# Editing a nanobody against a Massilia DVUA0089 family protein

The target was a DVUA0089 family protein from Massilia sp. SGZ-792, possibly just one domain of it, and the binder was a 123-residue nanobody.

Target sequence: MKTALSLLTALLLHASVNAQATYEQSFNGHLELHNQVEYHTIPIYSGRGNLRVWTDSYTSAASFDPVITLWHNGARVAMSDDNQTVNPLYQHPRDAGLVLSALPLGTYVVTITAYPNFPLNNRIGGGFVYDAQTPVPIRGWCPPGAPGPVCRTDRHFSLHWTVQ

Starting nanobody: QVQLQESGGGLVQAGGSLRLSCTTSGLTSSLKELSWFRQAPGEEREFVGAINLIIGLLDYADSVKGRFTISRDNAKNTFYLQMNSLKTEDTAVYYCAAQKLSGIKTAKYYDYWGQGTQVTVSS

Predicted starting complex, target first:
């Protein structure tokens, strides 16, 4: 059931007369290791530069807690660890989300990591907090949390964005 | 099935340069990073550098930063390591490697490996 959804998304991108760059995209994937970084590109070629990016894959404490960071020309634009306000019918409070307006045109990068693997600084090439750690499979990884360590078993992420 | 083949190793005097090549073939669409590792006798494989295939981000070990450069020719399915200002400590077997993950520098988690090519730097 994969190609029909992709075709519909492509048709929606070509239907907008006023916002020629208006489009939406969805990805599903997995983080296998606690220090893995997932990279996706977000092209913004025309339009108003309005971007919504969000996850909706946190379903229980077994889910890894996603952190998303938006980058442009290697510089950090924004980061979200917990923000359910972008698409609240489908997001959990631990999901991530960003709403940005009037972005300069260009190709952006969004990164997905497992909380608390944050960027070390404001450059994408500066790396992430867990880069030097020995990798641990997400399945069986038990990061500290309240009220205590919570072991993850669900490696899945779903990532979405809209550009207007 | 992904196949990796290194070439370009050899003997060079300290201060010299070599360029290694790694040709990739097979079912490569799932790969997210290409990397170089090296192994000196009696040592574990050491990360040298990588290119992220999604965004083109380059990463290098501190010991080679500024001297080694990674580049890629997609038309030839070839991935390069340009090694300049070579030191005797750079003597090792160099391996190209590929993975379906990104951001990981530990050899154990790389899915595919070449056969290796010897680089010897004489004083």

Residues are numbered sequentially along each chain, without an antibody numbering scheme. All structures and effects on binding were computed rather than measured.

The starting site combined a strand carrying target Glu38 and Tyr39 with the loop before it. The binder's CDR2 gathered around Tyr39 and reached target Val109 and Ile124, while Lys32 in CDR1 formed a salt bridge with Glu38. CDR3 lay along target Glu32, Leu33 and Asn35 through Val37, and also touched Tyr39 and Pro135.

Each design made one edit to the reference, meaning the best design up to that point.

## Design 1: I104W

Regarding the target, the I104W variant was predicted to be a far worse binder than the reference. Binder Ile104, in CDR3, had nestled against target Leu33, Asn35 and Gln36. With tryptophan, the complex could not be modelled reliably, so no new contacts could be read. The rigid indole may have been a poor fit for this loop.

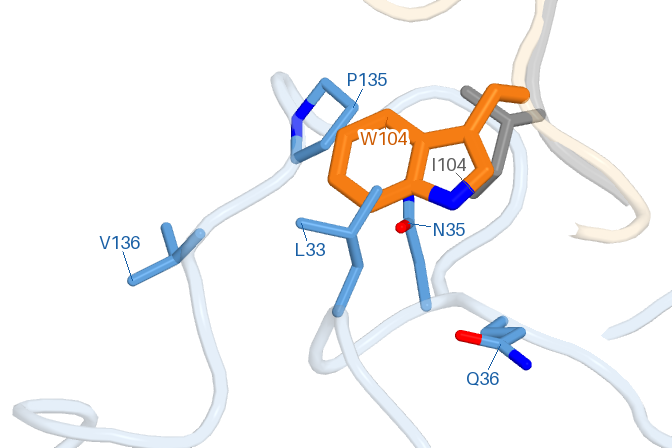
I104W, laid onto the earlier design's pose near target Leu33, Asn35 and Gln36, with the old side chain gray, the new one orange and target residues blue. The close-ups each come from a single predicted structure, whose polar contacts are dashed; the text goes by what most predictions agree on, which may be fewer bonds.

## Design 2: I104Y

I104Y in the binder was expected to lower affinity for the target sharply. Again, no trustworthy arrangement of the complex emerged. Tyrosine is smaller than tryptophan and offers a hydroxyl to polar neighbours, but its flat ring apparently could not stand in for isoleucine either.

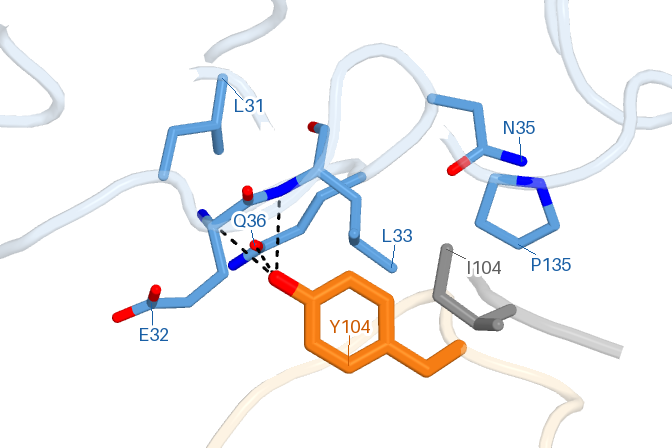
I104Y beside target Leu33, Asn35 and Gln36.

## Design 3: G103R

With G103R, the binder was predicted to bind the target more avidly. Gly103 in CDR3, having no side chain, had only grazed target Asn35. Arginine lay against target Val37, Tyr39 and Phe128 and formed a salt bridge with Asp131. Binder Ser102 lost its hydrogen bonding to the Val37 backbone, but the newly covered surface and charge pairing probably outweighed that. This design became the reference.

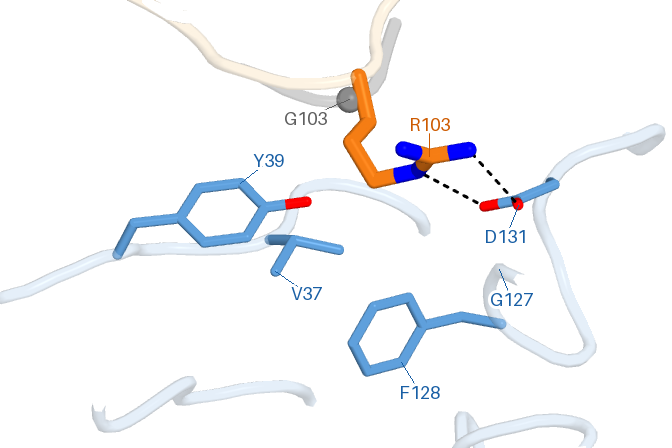
G103R with target Val37, Tyr39, Phe128 and Asp131.

## Design 4: I54V

The I54V variant was computed to be about as good a binder as the reference. Valine kept the contact that Ile54, in CDR2, had made with target Tyr39, suggesting that isoleucine's extra carbon contributed little. The edit was not carried forward.

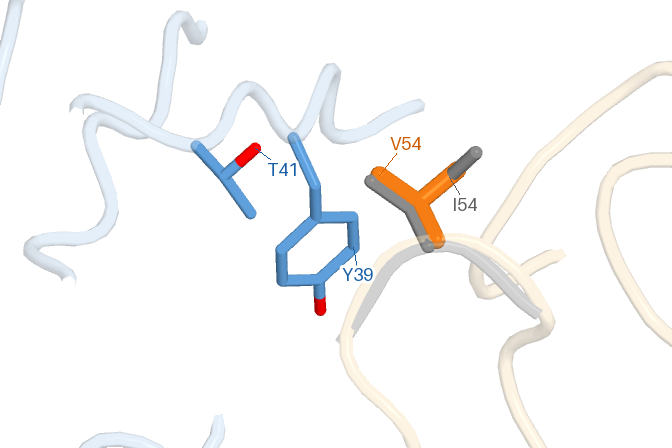
I54V next to target Tyr39 and Thr41.

## Design 5: R103H

R103H was expected to raise affinity for the target. Histidine gave up arginine's salt bridge, but stayed against target Val37 and Phe128, touched Asp131, and hydrogen-bonded to Tyr39 and Asp131. A compact ring with polar nitrogens plausibly suited this partly hydrophobic, partly polar patch better than a long, flexible chain. The His103 design became the reference.

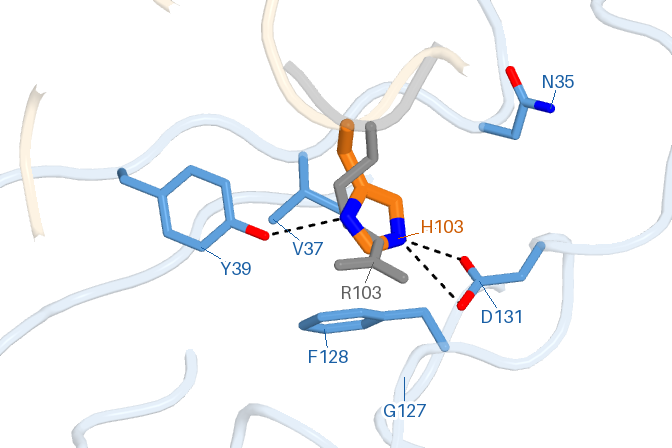
R103H among target Val37, Tyr39, Phe128 and Asp131.

## Design 6: H103S

With H103S, the modelled binder held the target far less avidly. Serine retained the contact with target Val37 and a hydrogen bond to Tyr39, but no longer reached Phe128 or Asp131. Arginine and histidine had both spanned that distance, so reach seemed to matter here alongside polarity. His103 stayed.

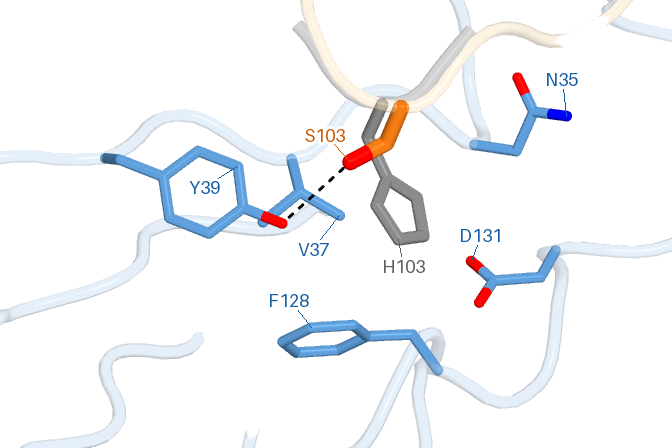
H103S with target Val37, Tyr39, Phe128 and Asp131.

## Design 7: L101I

The L101I variant was predicted to bind the target about as well as the reference. Leu101 in CDR3 had rested on target Glu32, Leu33 and Gln36. Isoleucine, the same size but branched closer to the backbone, let go of Glu32 alone, apparently at little cost. The reference kept leucine.

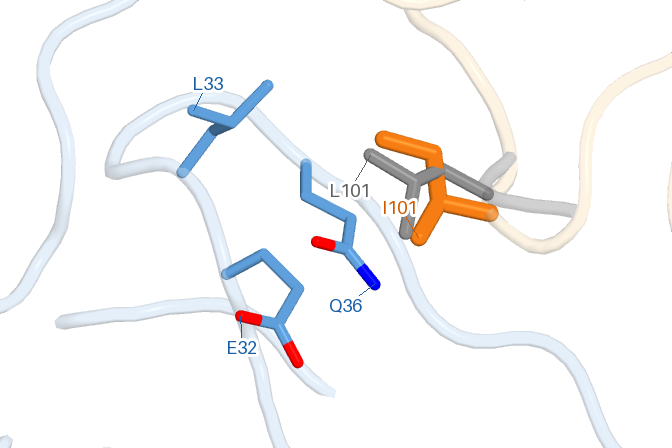
L101I beside target Glu32, Leu33 and Gln36.

## Design 8: L101F

L101F was expected to lower affinity considerably. Phenylalanine touched target Glu32, Leu33 and Gln36 just as leucine had, so the contacts did not explain the drop. One possibility is that a broad ring fitted this loop less comfortably than either branched aliphatic side chain.

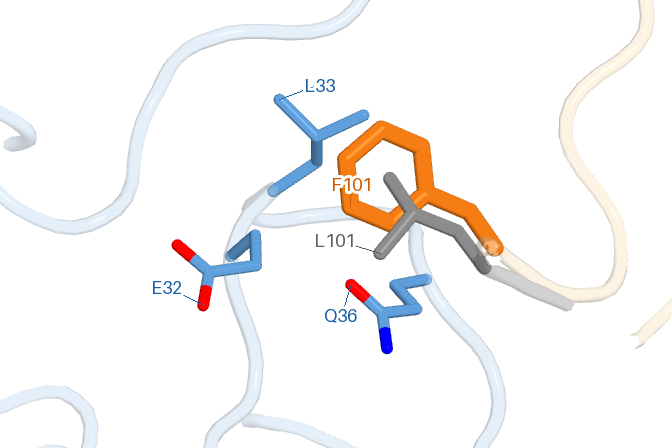
L101F with target Glu32, Leu33 and Gln36.

## Design 9: S102V

With S102V, the binder was predicted to bind much less avidly. Valine still touched target Tyr39, as Ser102 in CDR3 had, but its surroundings shifted. Binder Leu57 left target Tyr39 and Ile124 for Gly125, and binder Leu101 lost target Gln36. The extra bulk close to the backbone may have disturbed how CDR2 and CDR3 sat together on the target.

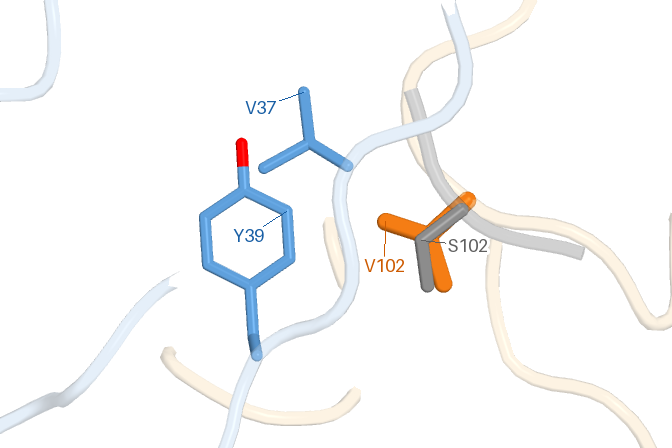
S102V near target Val37 and Tyr39.

## Design 10: S102N

Regarding the target, the S102N variant was computed to be a worse binder than the reference. Asparagine maintained the contact with target Tyr39, yet binder Leu57 again lost its own contact with that ring. Staying polar appeared to soften the penalty relative to valine, but even this modest enlargement may have crowded the space.

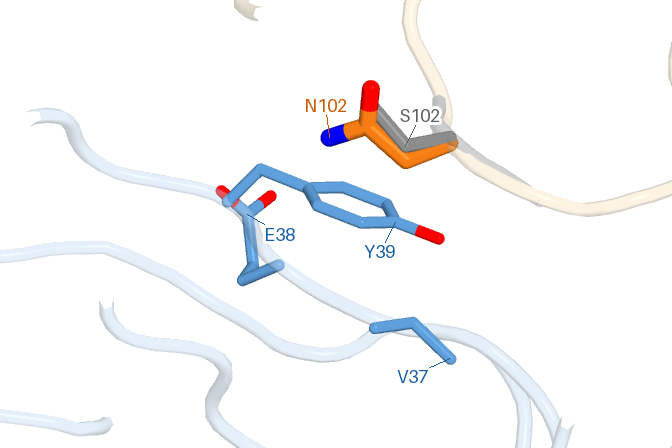
S102N alongside target Val37, Glu38 and Tyr39.

## Design 11: T106W

T106W was expected to leave affinity roughly intact. Thr106 in CDR3 had touched target Pro135, and tryptophan extended across Ala132, Gln133 and Thr134 as well. The wider footprint brought no clear predicted gain, perhaps because the ring lay on exposed surface without being well buried. Threonine was retained.

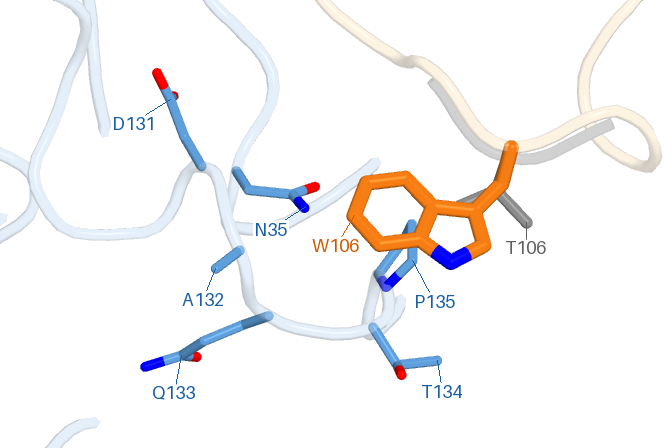
T106W by the target stretch from Asp131 to Pro135.

## Design 12: E33P

With E33P, predicted binding became far less avid. Binder Glu33, in CDR1, had made only glancing contact with target Tyr39, and the proline variant yielded no dependable model of the complex. Proline restricts the backbone and removes its amide hydrogen, so it may have distorted the structure next to binder Lys32, the salt-bridge partner of target Glu38.

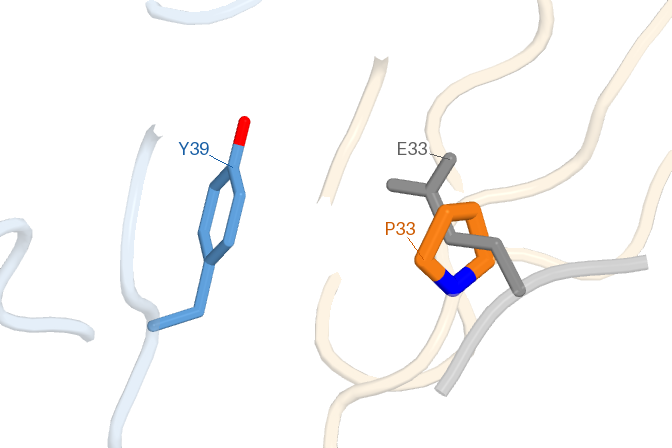
E33P in the vicinity of target Tyr39.

## Design 13: S102R

The S102R variant was predicted to be a much worse binder than the reference. Serine had sat against target Tyr39, whereas with arginine the binder's placement was too uncertain to interpret. Together with valine and asparagine, this suggested little room for anything larger than serine, even though arginine had been accommodated one position along.

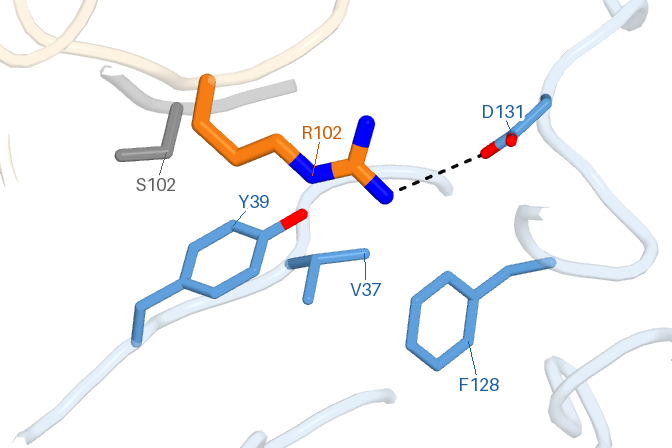
S102R with target Val37, Tyr39, Phe128 and Asp131.

## Design 14: I104L

I104L was expected to reduce affinity steeply. Leucine held on to target Leu33 but lost Asn35 and Gln36, and binder Thr106 came away from target Pro135. Leucine and isoleucine are isomers, so excess size could not account for this. Considering the aromatic edits too, the position seemed to depend on isoleucine's particular shape, with its branch next to the backbone.

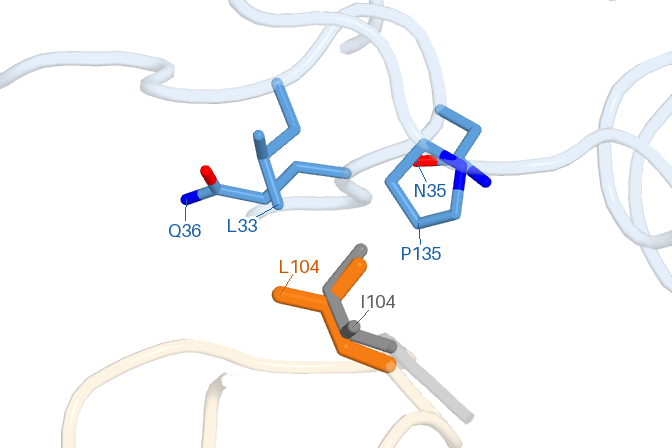
I104L amid target Leu33, Asn35, Gln36 and Pro135.

## Design 15: N52F

With N52F, the binder was computed to bind far less avidly. In the reference, Asn52 of CDR2 only brushed target Tyr39. Phenylalanine made fuller contact with it, but binder Leu57 lost target Tyr39 and Ile124. The new ring probably displaced packing that was worth more than it supplied.

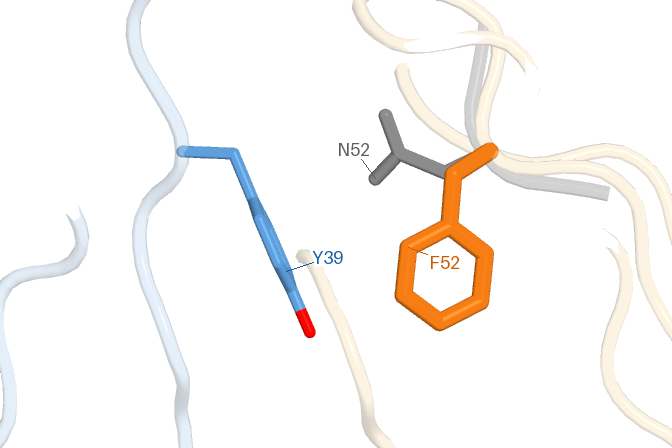
N52F next to target Tyr39.

## Design 16: L101Y

Regarding the target, the L101Y variant was predicted to be a far worse binder than the reference. Like phenylalanine, tyrosine preserved leucine's contacts with target Glu32, Leu33 and Gln36, which left the decline unexplained. The hydroxyl offered no rescue, consistent with a preference for aliphatic side chains here.

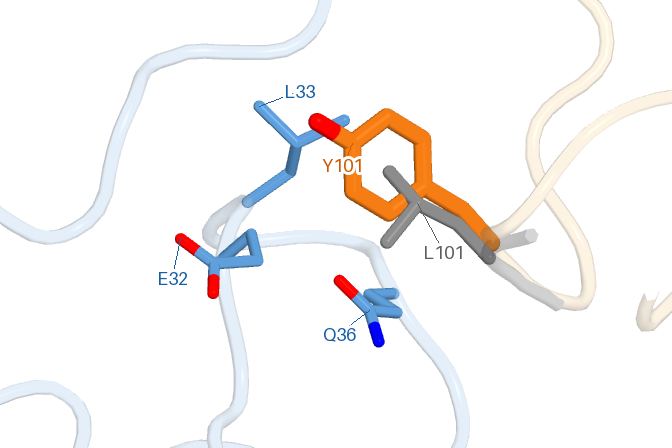
L101Y beside target Glu32, Leu33 and Gln36.

## Design 17: I55Y

I55Y was expected to lower affinity greatly. Ile55 in CDR2 had bridged target Tyr39 and Val109, while tyrosine touched only Val109. The longer, flatter side chain presumably could not settle against both of these strand residues at once.

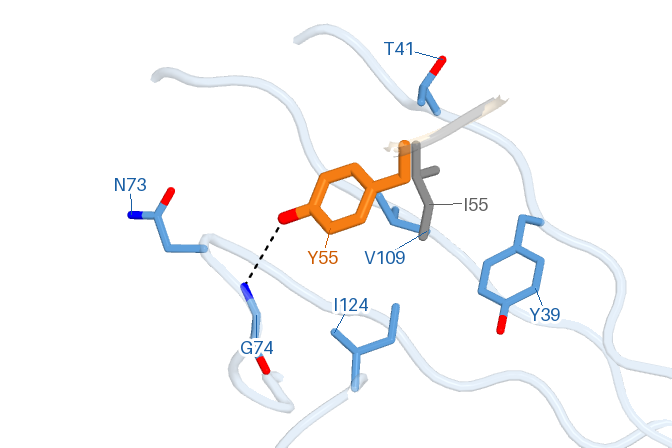
I55Y with target Tyr39, Thr41, Val109 and Ile124.

## What the predictions favor

The best design overall was Design 5, which differed from the start only by G103H, reached by way of arginine. It was predicted to bind far better than the starting nanobody, and its interface was modelled with confidence.

Final nanobody: QVQLQESGGGLVQAGGSLRLSCTTSGLTSSLKELSWFRQAPGEEREFVGAINLIIGLLDYADSVKGRFTISRDNAKNTFYLQMNSLKTEDTAVYYCAAQKLSHIKTAKYYDYWGQGTQVTVSS

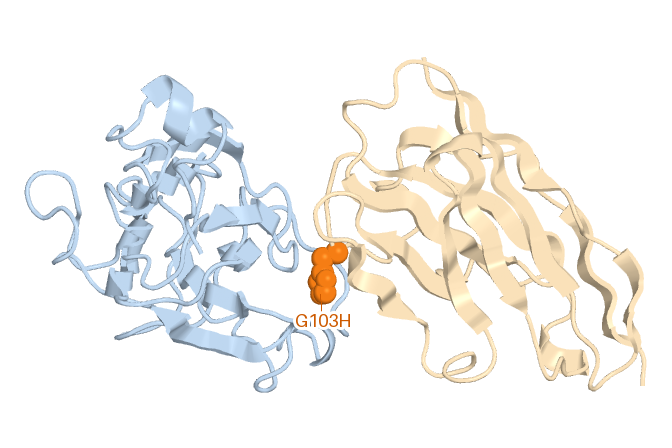
The whole final complex, with the target pale blue, the binder pale orange and the changed side chain, His103, as orange spheres.

At binder position 103, the predictions favored a side chain able to reach target Phe128 and Asp131 while making polar interactions. Histidine did best, adding a hydrogen bond to target Tyr39, and arginine also improved on glycine.

The neighbouring CDR3 positions had narrow preferences: leucine or isoleucine at 101 against target Leu33 and Gln36, a small serine at 102 beside Tyr39, and isoleucine at 104 against Leu33, Asn35 and Gln36. In CDR2, the models favored aliphatic packing around target Tyr39, from isoleucine or valine at 54, Ile55 and Leu57. The final design also kept binder Lys32 paired with target Glu38 and binder Tyr109 against target Leu33 and Pro135, though neither position was varied.

The predictions argued against the aromatic replacements tried at binder positions 52, 55, 101 and 104, as well as leucine at 104, larger residues at 102, serine at 103 and proline at 33. Position 106 tolerated tryptophan without benefit. Overall, they favored filling the vacant space beside target Phe128 and Asp131 while preserving the close fit around Tyr39 and the Leu33 loop.